# Designing a nanobody against a PadR family regulator

The target is a PadR family transcriptional regulator from Mycoplasmatota, possibly a single domain of it: MISSDVIRGHIDTIILNLLTDKDMYGYELVSVIKEKSNSLFNIKEATLYSVLQRLETKELIVSYFGEKSHGRKRRYYKITPLGRAYLKEMIEEWKILKNIMHHMLGVQKDE

The starting binder is a nanobody (VHH): DVQLQASGGGSVQAGGSLRLSCVASQNLDSFFNIGWYRQVPGSQRERVALILRRIIDIAGSVEGRFTISRDNAKNSIYLQMNNLKPEDSAVYYCRALRNTSYWGQGTQVTVSS

The two are predicted to dock like this:
Amino acid sequence: MISSDVIRGHIDTIILNLLTDKDMYGYELVSVIKEKSNSLFNIKEATLYSVLQRLETKELIVSYFGEKSHGRKRRYYKITPLGRAYLKEMIEEWKILKNIMHHMLGVQKDE
Amino acid sequence: DVQLQASGGGSVQAGGSLRLSCVASQNLDSFFNIGWYRQVPGSQRERVALILRRIIDIAGSVEGRFTISRDNAKNSIYLQMNNLKPEDSAVYYCRALRNTSYWGQGTQVTVSS
């Protein structure tokens, strides 16, 4: 289990990266995050929708209603070209942070 | 409070150039992004150019003709518009984003053939 404080700084990046694979609706994202984290990170729906609203305000994602209308329309989220550029920068910053943490904490053992 | 003051609009013949300026009342680094949008009557505002960190995003319709730049010392961004076309005629707005959008009052650009 990971502290929510630690992962809170990276939620935007995680969601953007998931949306590079395909467009998803809100609770699909909840399920995928739980599955891919081996249940170590279970984002609450209210938190997820707050993050999605923030990402849309930043123009990193857009939303649309799906064409399936079997009594229900789902709001899908799609990463924008700006969102993809931002994600690339965030991944590079994460790599730098990872190296800093390994060095400063002495956890990098190659032998 | 955030105030944005846009200027530099005007009338120009097709093929001409204009440079728009936007002065912010606060340091540009305080914003998540800042850029230029334009609106033709009866249409939604569309993004023209944006600065986000080191990312410069230029709309495809003006790529190669418009450039965006910033001067942090003057809290200003600029839109250099070259090879202007009649379809570039619009009201141009600067916009800065923090927790919410802050918009300038707009400056009219009119390009005649």

Residues are numbered sequentially along each chain, not by an antibody convention. Every structure and outcome here is a computed prediction, untested by experiment.

The site on the target comprises helical residues T57, K58, L82, A85, Y86, E89, M90 and E93, and loop residues E59 and L60. The binder's CDR2 covers the stretch from L82 to E93, using L50, L52, R53 and I55. Its F32 in CDR1 and L97 in CDR3 lie against target K58, while framework Y37 and R47 join CDR3 R95 around target E59. All edits are to the binder, and each mutant is compared with the parent sequence, the best design up to that point.

1. With L50F and L97E, computed binding goes down sharply. In the parent sequence, binder L50 rests against target L82, and binder L97 against target T57 and K58. The mutant cannot be placed reliably, so its contacts are unknown. Phenylalanine may crowd the first spot, or glutamate may suit the second poorly despite the nearby lysine.

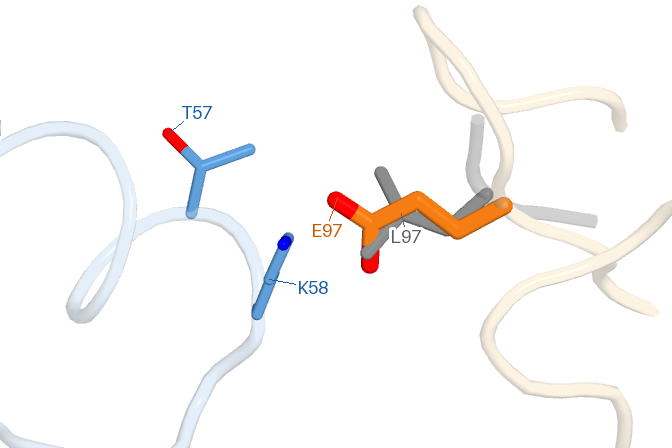
L97E beside target T57 and K58, with the old side chain gray, the new one orange and target residues blue. Each close-up shows one of several predicted models, with close polar atoms joined by dashes; some don't hold up in repeat predictions, and the text doesn't count them.

2. The mutant carrying R53D and L97V is expected to be a weaker binder. Binder R53 lies along target Y86 and M90 and forms salt bridges with E89 and E93. Aspartate gives these up and puts a negative charge near E89, a likely source of repulsion. Binder V97 keeps target K58 but loses T57. Elsewhere, some contacts form, but binder R47 loses its salt bridge to target E59, and binder L50 leaves target L82. The parent sequence stands.

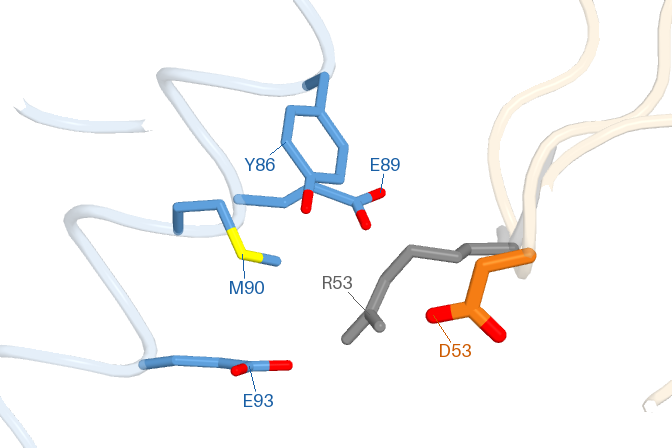
R53D with target Y86, E89, M90 and E93.

3. Together, I58V, L97V and N99D are expected to enhance affinity. Binder positions 58 and 99 have no lasting contact with the target before or after, and the shorter V97 retains only target K58. Binder N33 gains a hydrogen bond to the K58 backbone, and binder Y37 settles against target E59, which may account for the gain. Since L97V appears here too, R53D is the likelier cause of the previous loss. All three edits enter the parent sequence.

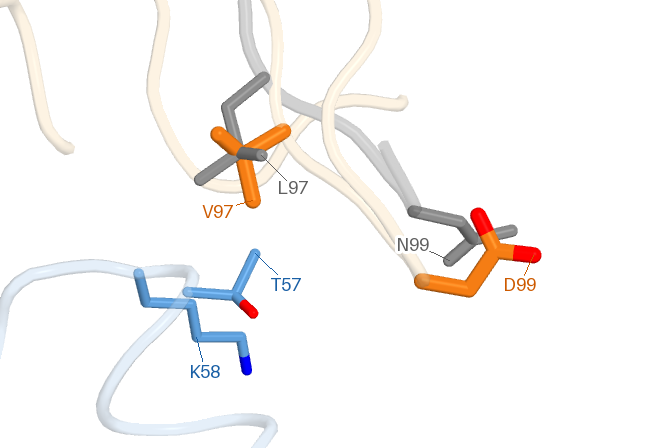
L97V and N99D, with target T57 and K58.

4. The pair F32L and I55W is predicted to be severely damaging. In CDR1, F32 spans target K58, L60 and Y86; in CDR2, I55 fits against target A85, Y86 and E89. No dependable model of the mutant complex emerges. Leucine lacks the broad aromatic face of phenylalanine, while tryptophan may be too large to lie against the helix.

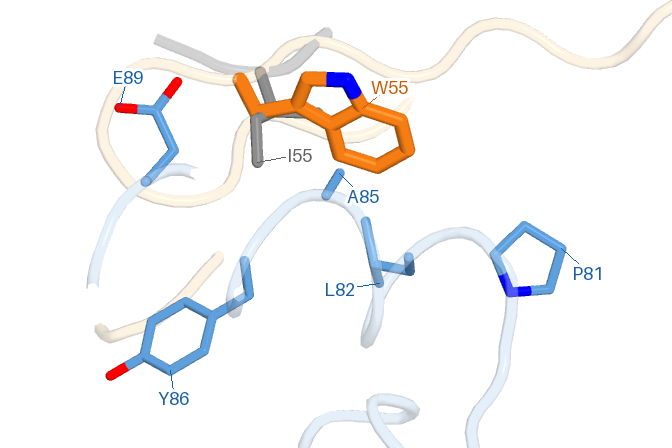
I55W with target P81, L82, A85, Y86 and E89.

5. Combining F32E, L52R and T100Q is computed to be highly unfavorable. Binder F32 and L52 both touch target Y86, with L52 also reaching L82, whereas binder T100 only grazes target T57. The mutant's position on the target is uncertain. Placing charges in this largely nonpolar contact is the probable fault, because charged groups are costly to remove from water.

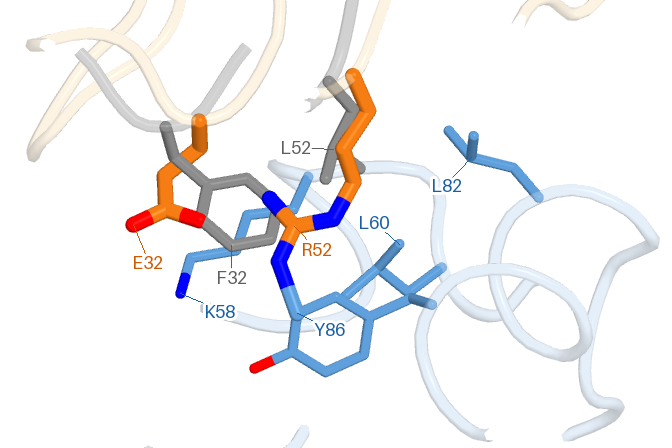
L52R and F32E with target K58, L60, L82 and Y86.

6. R53N with R95I is expected to reduce affinity greatly. Binder R53 pairs with target E89 and E93, while binder R95 pairs with target E59 and donates a hydrogen bond to the T57 backbone. Neither replacement can form a salt bridge, which may be why no credible complex is found.

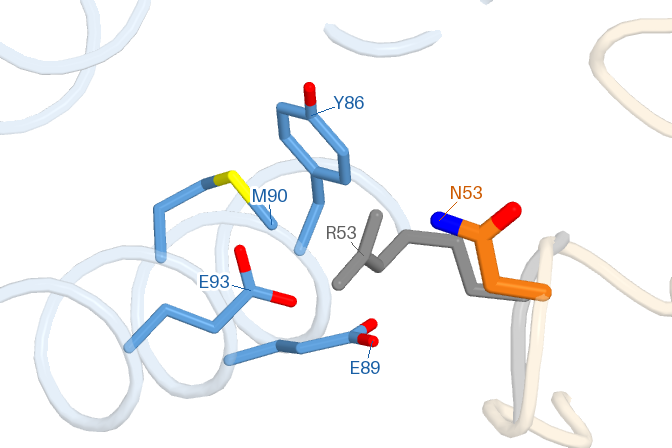
R53N with target Y86, E89, M90 and E93.

7. F32I and R53K make computed binding go down steeply, and the mutant has no well-defined placement. Isoleucine keeps binder position 32 hydrophobic but may cover target K58, L60 and Y86 poorly. Lysine keeps position 53 positive but lacks the flat guanidinium group that can hydrogen-bond in several directions near target E89 and E93. Either conservative edit could be responsible.

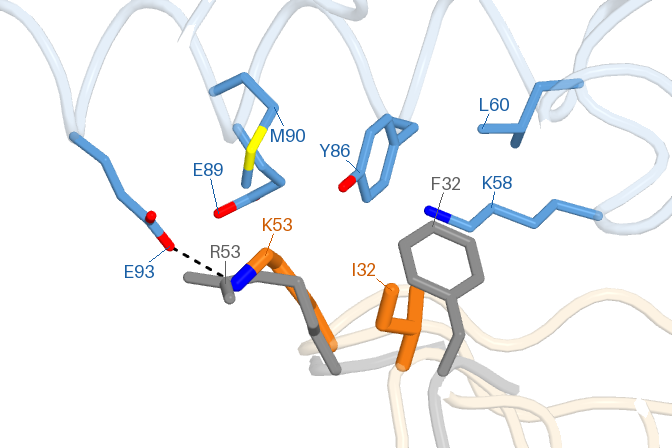
R53K and F32I with target K58, L60, Y86, E89, M90 and E93.

8. N33S and V97L are jointly predicted to be advantageous. The restored binder L97 reaches target T57 as well as K58. However, binder S33 lacks the hydrogen bond that asparagine made to the K58 backbone, and binder F32 loses target L60. That hydrogen bond is evidently dispensable, and this mixed exchange of contacts does not clearly explain the gain. Both edits are carried forward.

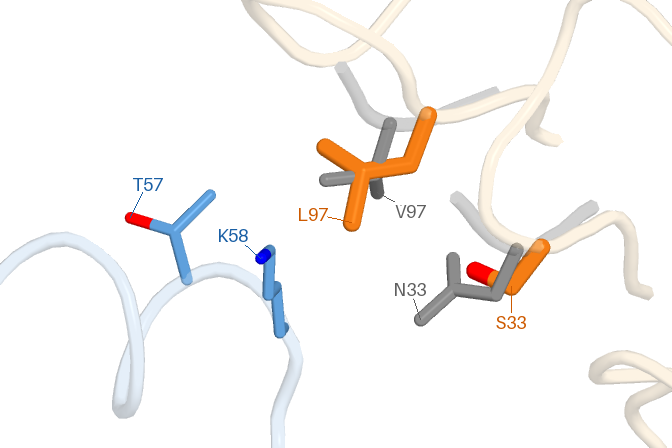
V97L and N33S with target T57 and K58.

9. The mutant with F32S and L50V is expected to be a far weaker binder. Both edits shrink side chains that touch the target: binder F32 at target K58 and Y86, and binder L50 at target L82. No trustworthy arrangement is predicted, perhaps because too little nonpolar surface remains to fill the interface.

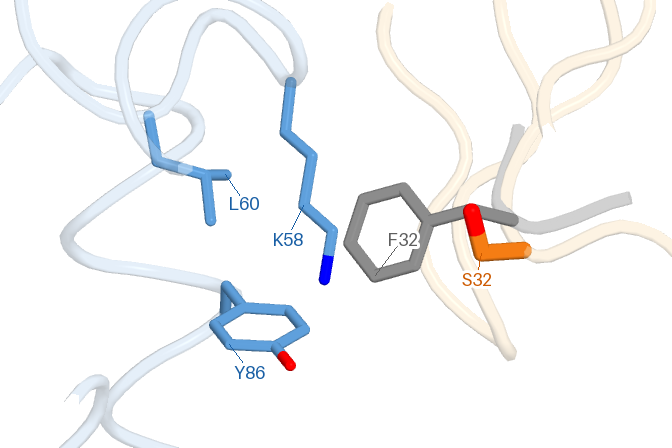
F32S with target K58, L60 and Y86.

10. Introducing I55F and D57Y into CDR2 is computed to be strongly unfavorable. Binder F55 keeps target A85 and E89 but loses Y86, and binder Y57 lies against target L82, which the aspartate only brushed. Binder R47 also reaches L82, and binder R54 gains a salt bridge to target E93. Yet binder R53 loses its salt bridges to target E89 and E93 and its contact with M90. The larger rings appear to shift CDR2, and the new contacts do not seem to compensate.

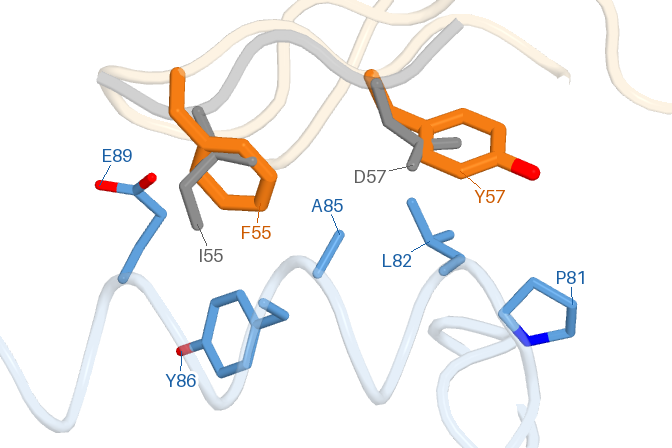
I55F and D57Y, with the old binder laid onto the new pose, beside target P81, L82, A85, Y86 and E89.

11. V58Y and S101A are predicted to be tolerated, with essentially no change. Neither binder position engages the target steadily in either design, which probably leaves room for different side chains. Binder R95 loses its hydrogen bond to the target T57 backbone at no evident net cost. The parent sequence is retained.

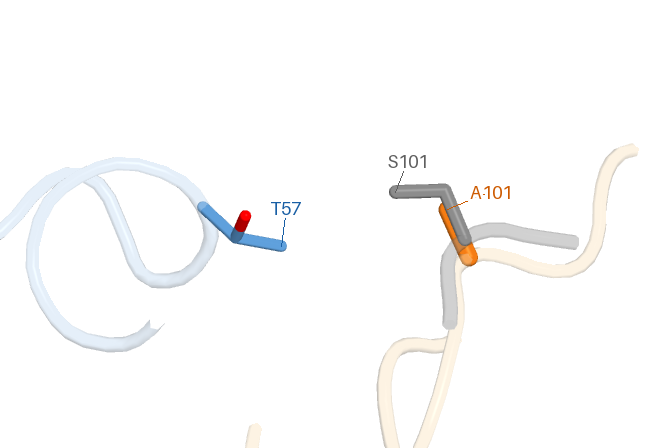
S101A with target T57.

12. R54F together with S101I is expected to reduce affinity substantially. Binder R54 only skims target E89, and binder S101 has no persistent partner, so the old contacts do not explain why the mutant cannot be placed with confidence. Losing a positive charge near the acidic helix is one possibility.

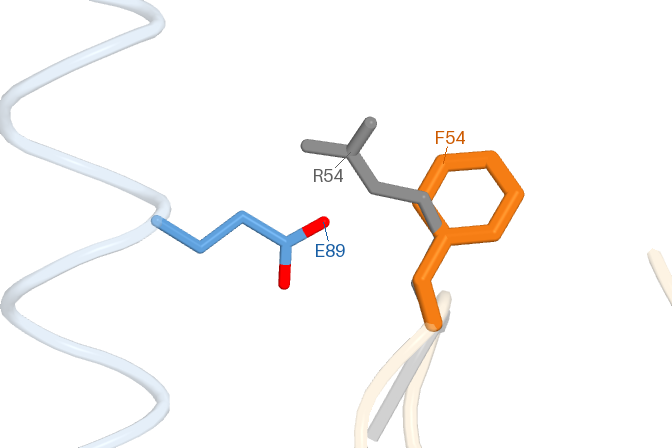
R54F with target E89.

13. For R54N and R95E, computed binding goes down a long way, and the predicted complex is unreliable. The first edit removes the charge near target E89. The second replaces the binder arginine that holds target E59 and the T57 backbone with an acid, which would probably repel E59.

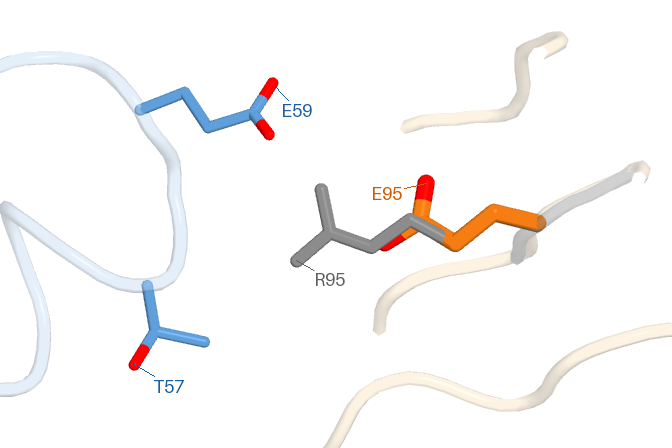
R95E, with the mutant laid onto the earlier design's pose, beside target T57 and E59.

14. The triple mutant F32L, R53L and R54L is predicted to be very damaging, with no convincing binding geometry. It removes the binder's ring from target K58 and Y86, and its positive charges from beside target E89 and E93. Leucine can supply nonpolar contact, but presumably cannot stand in for those ionic interactions.

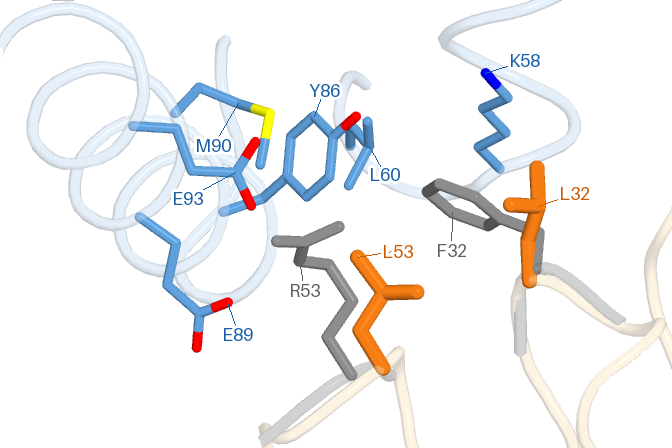
R53L and F32L, with the mutant laid onto the earlier design's pose, beside target K58, L60, Y86, E89, M90 and E93.

15. With L97V and S101E, computed binding goes up. Binder V97 now touches target T57 and K58 only lightly, binder E101 just reaches T57, and binder F32 regains target L60. The glutamate might complement the charge of target K58, although no salt bridge appears. Exchanges of leucine and valine at position 97 have accompanied gains in both directions, so neither is clearly preferred. Both edits join the parent sequence.

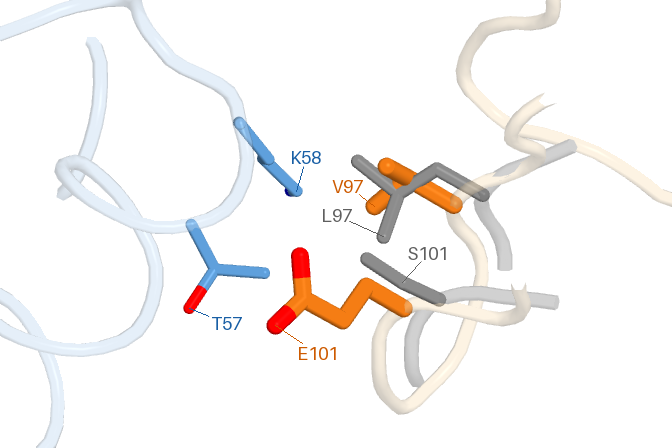
L97V and S101E with target T57 and K58.

16. I55L combined with R95N is expected to give a much weaker binder, whose placement is unresolved. Leucine changes the branching of the side chain that meets target A85, Y86 and E89. Asparagine cannot keep the salt bridge to target E59. That loss is a plausible cause, though the edits are not tested separately.

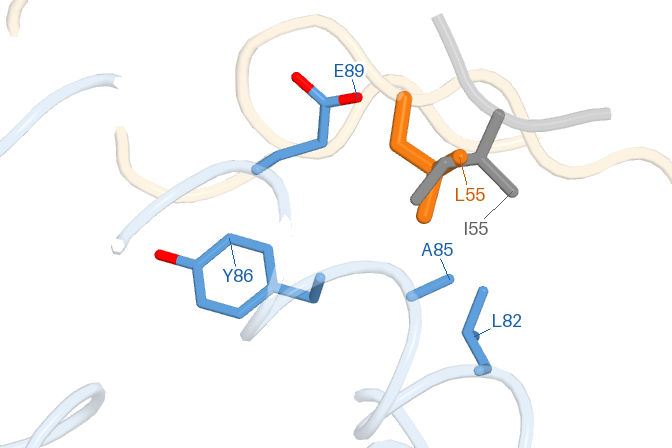
I55L with target L82, A85, Y86 and E89.

The best design is mutant 15, which differs from the start by N33S, I58V, L97V, N99D and S101E. It has a confidently modelled interface and is expected to be a far stronger binder: DVQLQASGGGSVQAGGSLRLSCVASQNLDSFFSIGWYRQVPGSQRERVALILRRIIDVAGSVEGRFTISRDNAKNSIYLQMNNLKPEDSAVYYCRAVRDTEYWGQGTQVTVSS

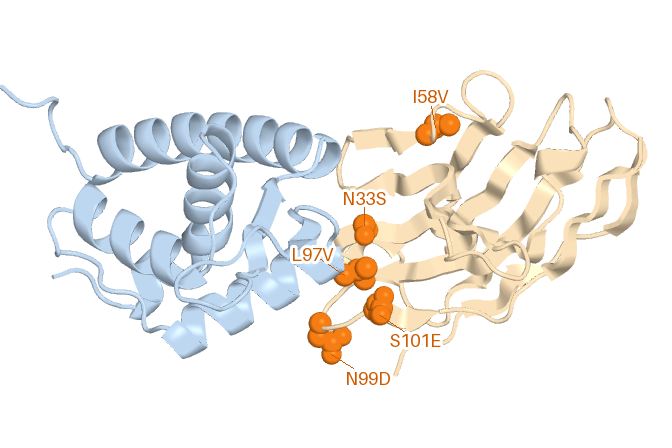
The final complex, with the target pale blue, the binder pale orange and side chains that differ from the start as orange spheres.

Against this target, the predictions favor a hydrophobic center flanked by arginines. The center uses the binder's aromatic F32 against target K58, L60 and Y86, and its aliphatic L50, L52 and I55 along the helix from target L82 to E89. On one flank, binder R53 pairs with target E89 and E93 while lying against Y86 and M90. On the other, binder R47 and R95 form salt bridges to target E59, supported by a hydrogen bond from binder Y37. Binder R54 also seems worth keeping despite its slight contact.

Because edits come in groups, these individual preferences remain inferences. The predictions argue against resizing or charging the central side chains, and against neutral or acidic replacements for the arginines tested. They favor making changes at the edges, with leucine or valine at binder position 97 and room for variation at 33, 58, 99 and 101.